User: The target is a STAS/SEC14 domain-containing protein from Maricaulis, possibly just one domain of it: MYTEDGFELRPIGDTMEIYASGEQFHETRPPVIAAFQALTSRVPVTKVLCDVRLAAYILDPTELEMRARTTARALAGYRTALVCLANQHELMERTAGNIRSQGGTVELFSSKGAAREWLSGKDDCRSDAKAVSAV

The starting binder is a 94-residue minibinder: MKSLKFTLEMYESYPSISEALSMAMPEIIRELLDGEPEEAEENIEIFKEIWKNATPSERREIREDMKVYYKKYKPLADEDAKKVFDIFYKVVMA

A model of the two together, with the target as the first chain:
């Protein structure tokens, strides 16, 4: 587990859960990416859940574009669920588009429960990951 | 259930009361935004145990953050969660 000023990383099973809160400026970004890379080098995860509902991004258009590309590069190898508010949808769709352009799998959700279900759901076939995963 | 257990360990594992409270508060708010007021109430009870031991300085910091969260996020919660949001606000602001 890693925590810093309005940001927390929690490895849970095969998923890295990432929580952001408070004002997020361009200048406060690099330590977060470094922490993610360090933690994932130690703890094998294949999935990411990123909940940004409590974050406020204070970014101009150039910073926003750079953040989306940098975030996408870090997440490209993962199945990622982005949990966001309706008023964050445009920003998060830009990030998602960048992730997909780099070969990543990503979807947006309004709730953490839906996100977790999608991350564990994989295909449409429940029986493949059936009761075994419930144990 | 897993997130509830992890939340308890997170609160107890932080190096200071101030850090534990400053991470616990957004977790409770996320539960309220997720429409999970019963889980939030349970975590508020844990928050209260930690809160009892906070210094005036630590409490002051948490109150400032709570004012921002309350104004910004209570309107987004469903009706049941709004009631619990008010309970939590009173715990912090009392």
């Amino acid at each position: 587990m890693y925590t810093e000023d309005g940001f927390e990383l929690r490895p849970i099973g095969d998923t890295m859960e990432i929580y952001a809160s408070g004002e997020q400026f361009h200048e406060t970004r690099p330590p977060v990416i470094a922490a993610f890379q360090a933690l994932t080098s130690r703890v094998p995860v294949t999935k990411v859940l990123c909940d940004v509902r409590l974050a406020a991004y204070i970014l101009d258009p150039t910073e926003l574009e750079m953040r989306a590309r940098t975030t996408a590069r870090a997440l490209a190898g993962y199945r990622t669920a982005l949990v966001c508010l309706a008023n964050q949808h445009e920003l998060m769709e830009r990030t998602a588009g960048n992730i997909r352009s780099q070969g990543g799998t990503v979807e947006l959700f309004s709730s953490k429960g839906a996100a977790r279900e999608w991350l564990s759901g994989k295909d449409d076939c429940r029986s493949d990951a059936k009761a075994v995963s419930a144990v | 259930m897993k997130s509830l257990k992890f939340t308890l360990e997170m609160y107890e594992s932080y190096p200071s009361i101030s850090e534990a409270l400053s991470m616990a508060m957004p977790e409770i708010i996320r539960e309220l935004l997720d429409g999970e007021p019963e889980e939030a109430e349970e975590n508020i009870e844990i928050f209260k145990e930690i809160w009892k031991n906070a210094t005036p300085s630590e409490r002051r910091e948490i109150r400032e953050d709570m004012k921002v969260y309350y104004k910004k996020y209570k309107p987004l919660a469903d009706e049941d969660a709004k009631k619990v949001f008010d309970i939590f606000y009173k715990v912090v602001m009392a």

How does it sit?

Expert: All structures and outcomes here are computed, with no experimental check. The binder's second helix lies across the target's strands and adjoining loops. Its E27 pairs with target R10 and K112, D34 pairs with target R53, and I29 and R30 rest on target L54. From the fourth helix, Y73 and L76 reach target L85. Binder loop residues F6 and Y14 touch the target's N-terminal region.

User: Does M23H+L33Q sacrifice predicted binding strength?

Expert: Yes, a great deal, and no reliable pose emerges. Binder M23 lies against target E8, and L33 against target R53. Polar replacements may suit these packing roles poorly, though either swap could be responsible.

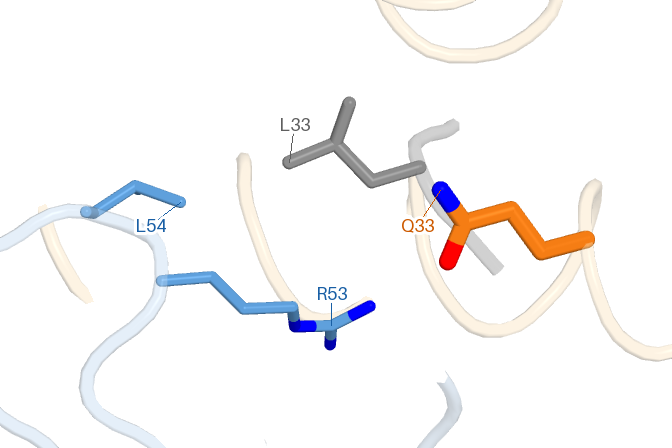
L33Q, overlaid on the earlier pose, near target R53 and L54, with the old side chain gray, the new one orange and the target blue. Only one of the repeated predictions is pictured each time, with dashes for its possible hydrogen bonds; only those that persist from model to model count as bonds in the text.

User: Is predicted binding lower or higher after R30W+D34K?

Expert: Much lower, with no dependable placement. Binder R30 rests on target Y19 and L54, where tryptophan may be too bulky. Lysine at 34 would turn a salt bridge with target R53 into likely repulsion.

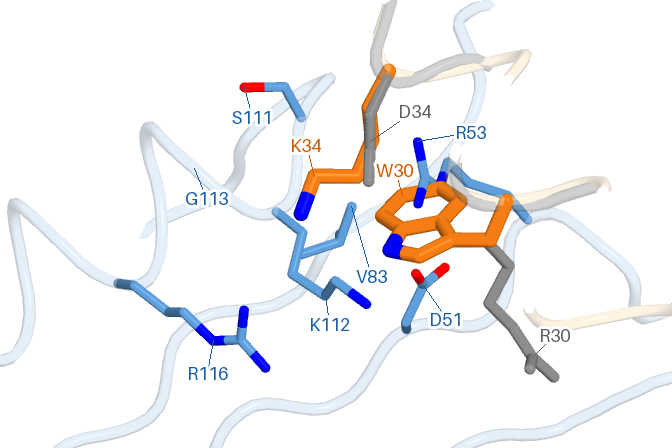
R30W+D34K, overlaid on the earlier pose, near target D51, R53 and K112.

User: Is L4Y+K72R expected to bind worse than the starting design?

Expert: No, better, and it becomes the current lead. Binder L4 has no consistent contact, whereas tyrosine reaches target M1, R10 and I12. Position 72 only grazes target A56 either way, so the added ring is the likelier contributor.

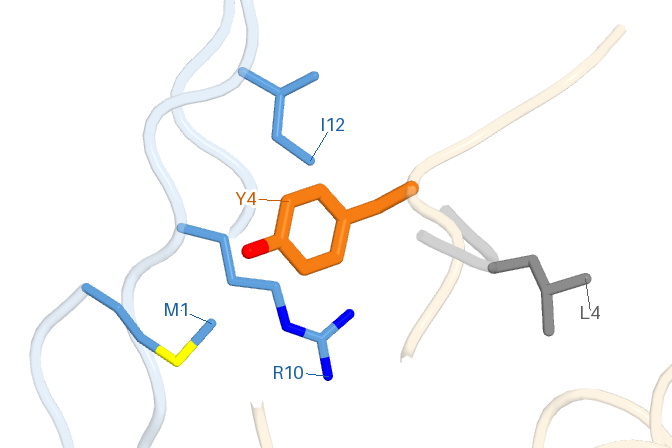
L4Y beside target M1, R10 and I12, with the old binder overlaid on the new pose.

User: Is E27L+Y73M favourable or unfavourable in the predictions?

Expert: Strongly unfavourable, leaving the pose uncertain. Leucine cannot keep binder E27's salt bridge to target R10. Methionine lacks the hydroxyl with which Y73 can hydrogen-bond to the backbone of target R53 and L54.

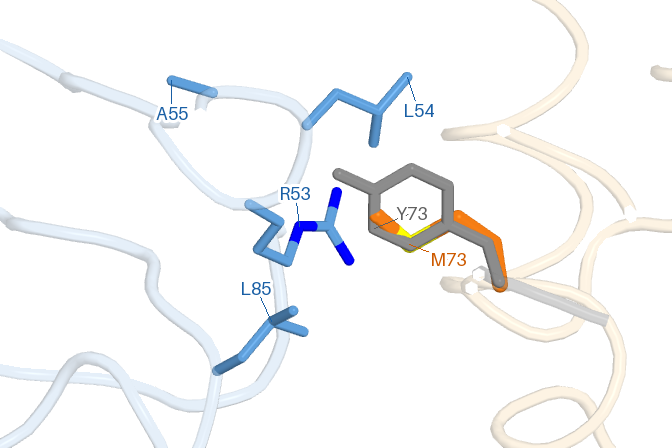
Y73M beside target R53, L54 and L85.

User: Does S3K+M23V cost any predicted strength?

Expert: No, strength is about preserved, and the lead stays. Binder position 3 loses only a glancing touch on target R116. Valine at 23 merely brushes target T3 and E8, suggesting that methionine's packing on E8 is dispensable.

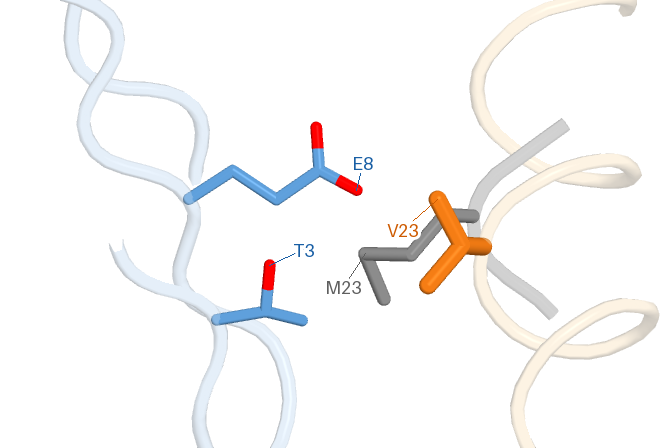
M23V beside target T3 and E8.

User: Is modelled binding lower or higher after Y4K+R30T?

Expert: Lower. Lysine at binder position 4 keeps target I12 but loses M1 and R10. Threonine at 30 contacts target Y19, D51, R53, L54 and K112, yet gives up arginine's hydrogen bond to the target A20 backbone. Binder Y73 also leaves target L85. The new contacts apparently fail to compensate.

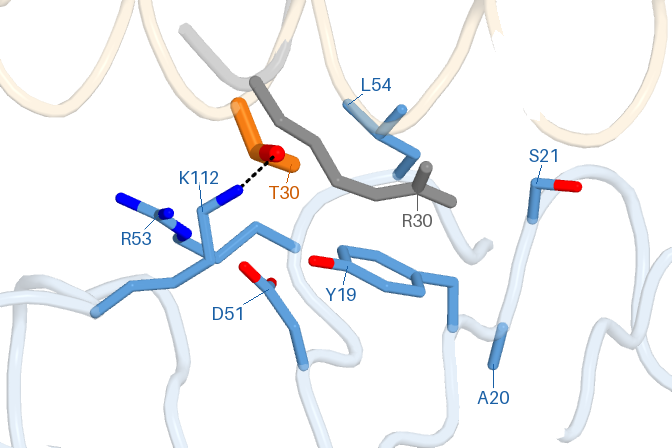
R30T among target Y19, A20, D51, R53, L54 and K112.

User: Is Y4F+D34G a worse predicted binder than the current lead?

Expert: Yes, far worse, without a trustworthy pose. Binder position 4 loses only a hydroxyl, but glycine at 34 removes the salt bridge to target R53 and may loosen the helix, making it the stronger suspect.

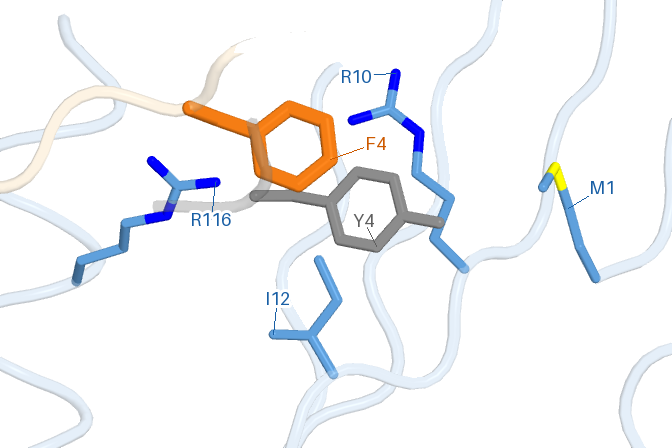
Y4F beside target M1, R10, I12 and R116.

User: How do the predictions judge R30L+R60K?

Expert: Unfavourably. Leucine at binder position 30 still covers target Y19 and L54 and adds R53, but the bond to target A20 disappears, as does binder Y73's contact with target L85. Those losses may matter here. Binder position 60 stays off the interface.

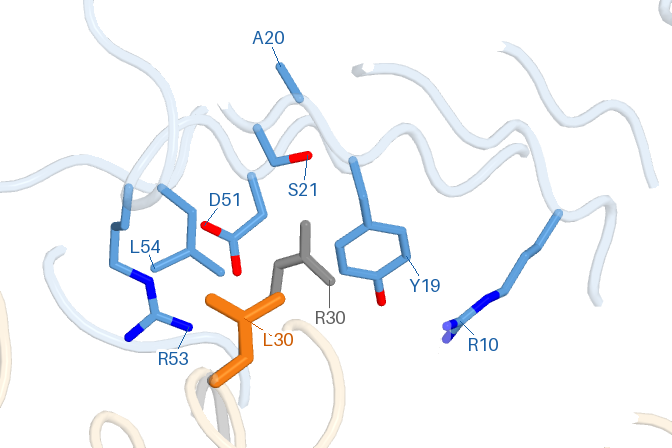
R30L beside target Y19, A20, R53 and L54.

User: Does R30F+Y73I sacrifice predicted strength?

Expert: Yes, heavily. Phenylalanine at binder position 30 lies against target Y19, D51 and L54 without bonding to A20. Isoleucine at 73 keeps only target L54, losing R53, L85 and both backbone hydrogen bonds. It probably lacks tyrosine's reach as well as its hydroxyl.

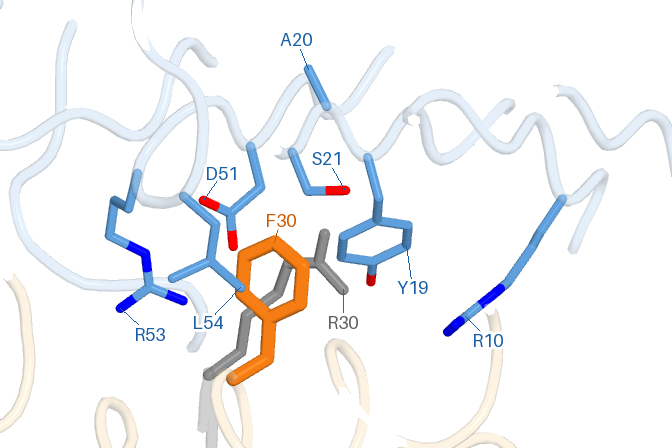
R30F beside target Y19, A20, D51 and L54.

User: Is computed binding lower or higher with Y4W+D34F?

Expert: Much lower, and the binder finds no convincing position. Phenylalanine at 34 offers no charge to target R53 or K112. Tryptophan at 4 might also fit poorly against target M1, R10 and I12.

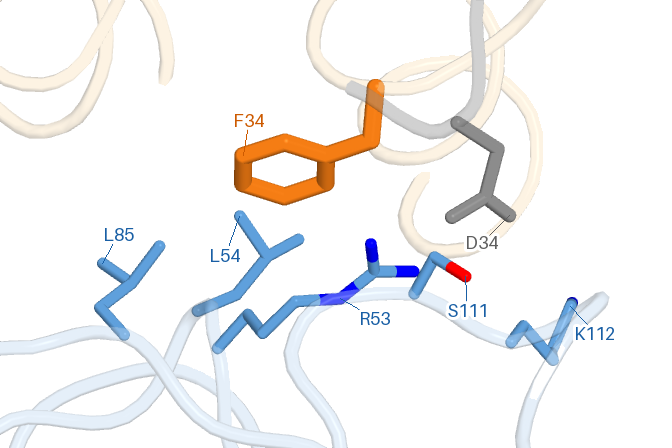
D34F beside target R53, S111 and K112.

User: Is M10G+E19D predicted to bind worse than the current lead?

Expert: Yes, worse. The shorter aspartate loses binder E19's hydrogen bond to target T3. Glycine drops a faint contact with target M1 and may destabilise the first helix. Binder Y4 also slips off target I12, and F6 off target R10.

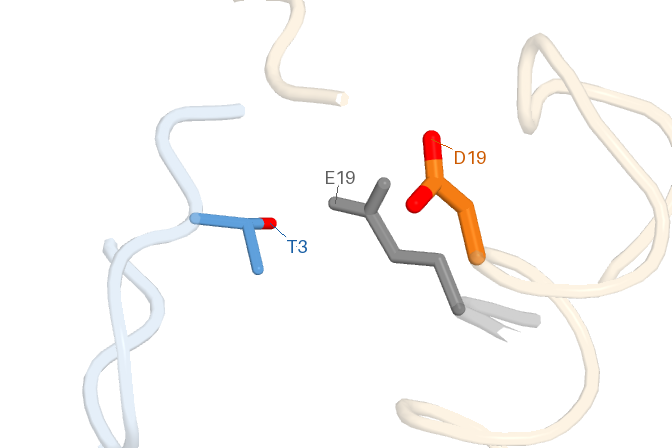
E19D beside target T3.

User: Is D34N+R72E expected to be favourable or unfavourable?

Expert: Very unfavourable, with no reliable pose. Asparagine keeps binder D34's size but not the charge that pairs with target R53. Binder R72 only skims target A56, though reversing its charge could matter too.

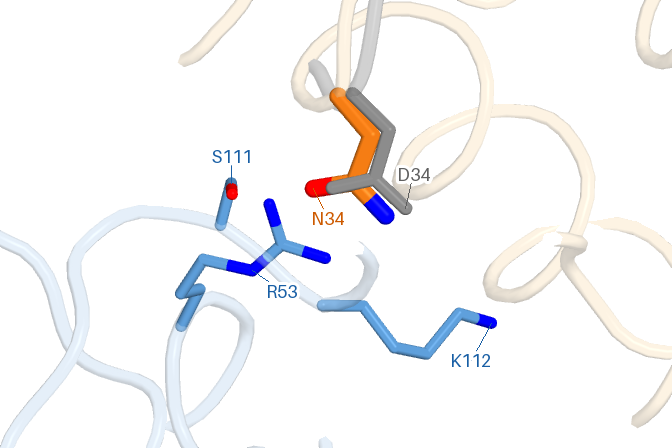
D34N, overlaid on the earlier pose, near target R53, S111 and K112.

User: Does R30K+R72E give up predicted strength?

Expert: Yes, a lot, and the pose is again unresolved. Lysine keeps binder R30's charge but lacks the flat, hydrogen-bonding tip suited to target Y19 and A20. Since both designs containing R72E fare badly, that swap may contribute, although its slight contact doesn't explain why.

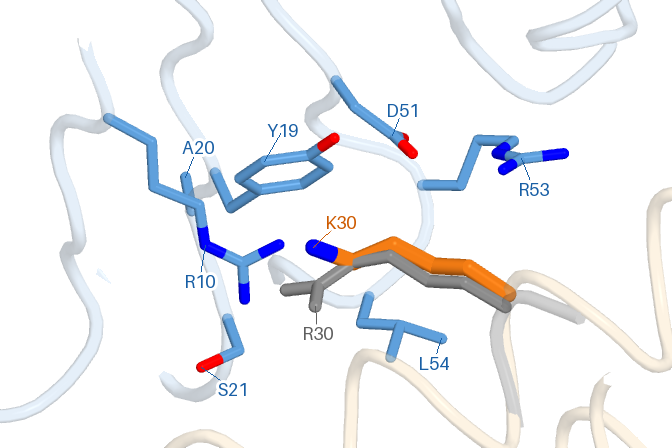
R30K beside target R10, Y19, A20 and L54.

User: Is predicted binding lower or higher after Y14L+P26K?

Expert: Higher, and this becomes the current lead. Binder P26 hardly meets target S21 and L54, while lysine hydrogen-bonds to the first and packs against the second. Removing proline may also steady the helix. The gain comes despite losing binder Y14's hydrogen bond to target E8.

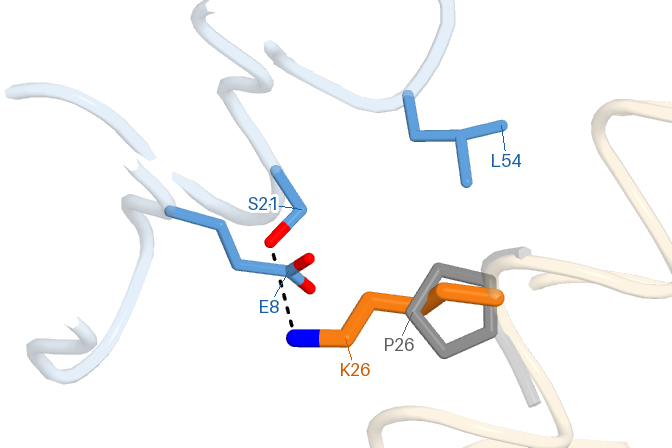
P26K beside target E8, S21 and L54.

User: Is M23V+E27D worse than the current lead in modelled binding?

Expert: No, better, so it takes over. Binder V23 keeps target E8 while releasing M1 and T3. D27 retains the salt bridge to target R10, loses the one to K112 and sits near the like-charged E8. Meanwhile, binder K26 and R30 both gain salt bridges to target E8, perhaps because the shorter side chains make room. M23V looks neutral alongside S3K, but the intervening changes prevent crediting E27D alone.

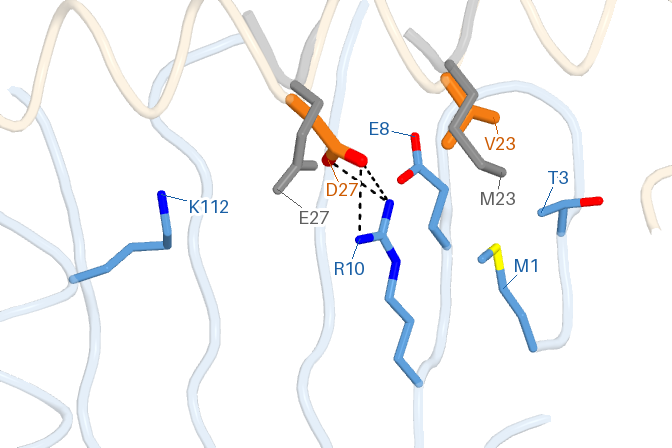
M23V+E27D beside target M1, T3, E8, R10 and K112.

User: Is F6R+R30L favourable or unfavourable for predicted binding?

Expert: Neither; it looks neutral, and the lead is unchanged. Binder position 6 loses a marginal touch on target R10. L30 trades arginine's bonds to target E8 and A20 for packing on D51 and R53, keeping Y19 and L54. Binder I29, L33 and D34 each lose a contact. Unlike in the earlier R30L design, binder Y73 holds on to target L85, which may help explain the tolerance.

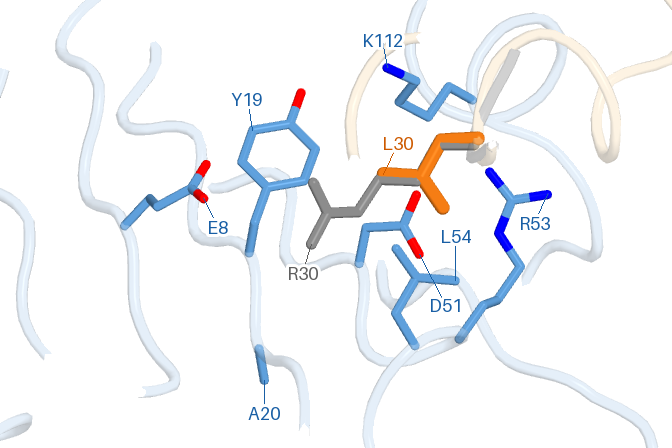
R30L among target E8, Y19, A20, D51, R53 and L54.

User: Does R30T+D34S sacrifice computed strength?

Expert: Yes, severely, and no credible pose remains. Neutral side chains cannot reproduce binder R30's salt bridge to target E8 or D34's to target R53 and K112. The earlier R30T design keeps a pose, which points toward D34S.

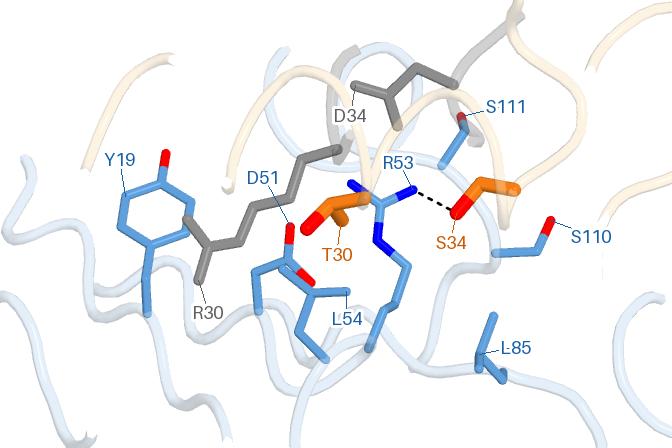
R30T+D34S beside target Y19, D51, R53 and L54.

User: Is expected binding lower or higher after E19P+L33V?

Expert: Lower. Proline removes binder E19's hydrogen bond to target T3, and the shorter valine at 33 scarcely reaches target R53. Binder D34 also loses its salt bridge and packing with target K112.

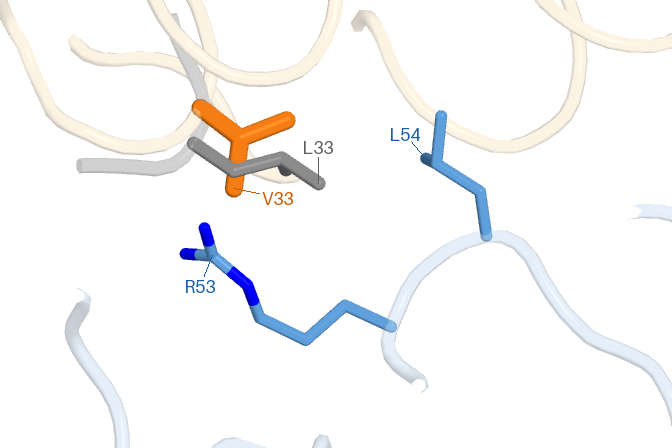
L33V beside target R53 and L54.

User: Which design is best overall?

Expert: The one carrying L4Y+Y14L+M23V+P26K+E27D+K72R, which has a confident modelled interface and is predicted to bind far better than the start. Its sequence is: MKSYKFTLEMYESLPSISEALSVAMKDIIRELLDGEPEEAEENIEIFKEIWKNATPSERREIREDMKVYYKRYKPLADEDAKKVFDIFYKVVMA

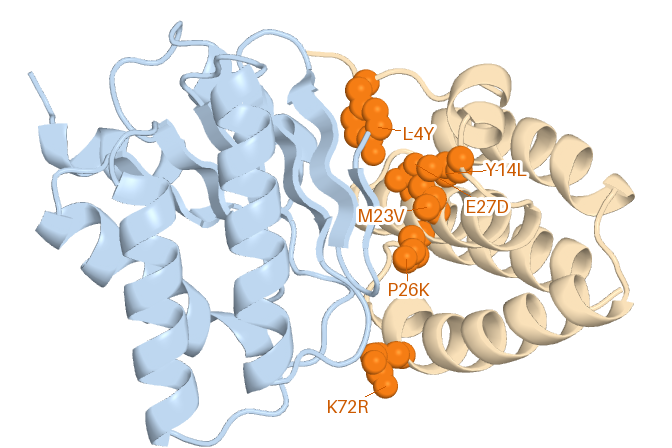
The final complex, with the target pale blue, the binder pale orange and side chains that differ from the start as orange spheres.

User: What does this target want from a binder?

Expert: Because the swaps come in pairs, individual roles are inferred. The predictions most consistently favor aspartate at binder position 34, facing target R53 and K112, and tyrosine at 73, bonding to the target's R53 and L54 backbone and reaching L85. Binder I29, L33 and L76 supply nonpolar packing around them.

On the target's strands, they favor binder K26 and R30 around target E8, a short acid at 27 for target R10, and glutamate at 19 to reach target T3. Tyrosine at binder position 4 hydrogen-bonds to target R10 and covers I12 and R116. Valine suffices at binder position 23, and leucine can serve at 30 in some settings.

The predictions argue against removing the negative charge at binder position 27 or 34, replacing Y73, shortening E19 or L33, or placing an aromatic ring at 30 or an acid at 72.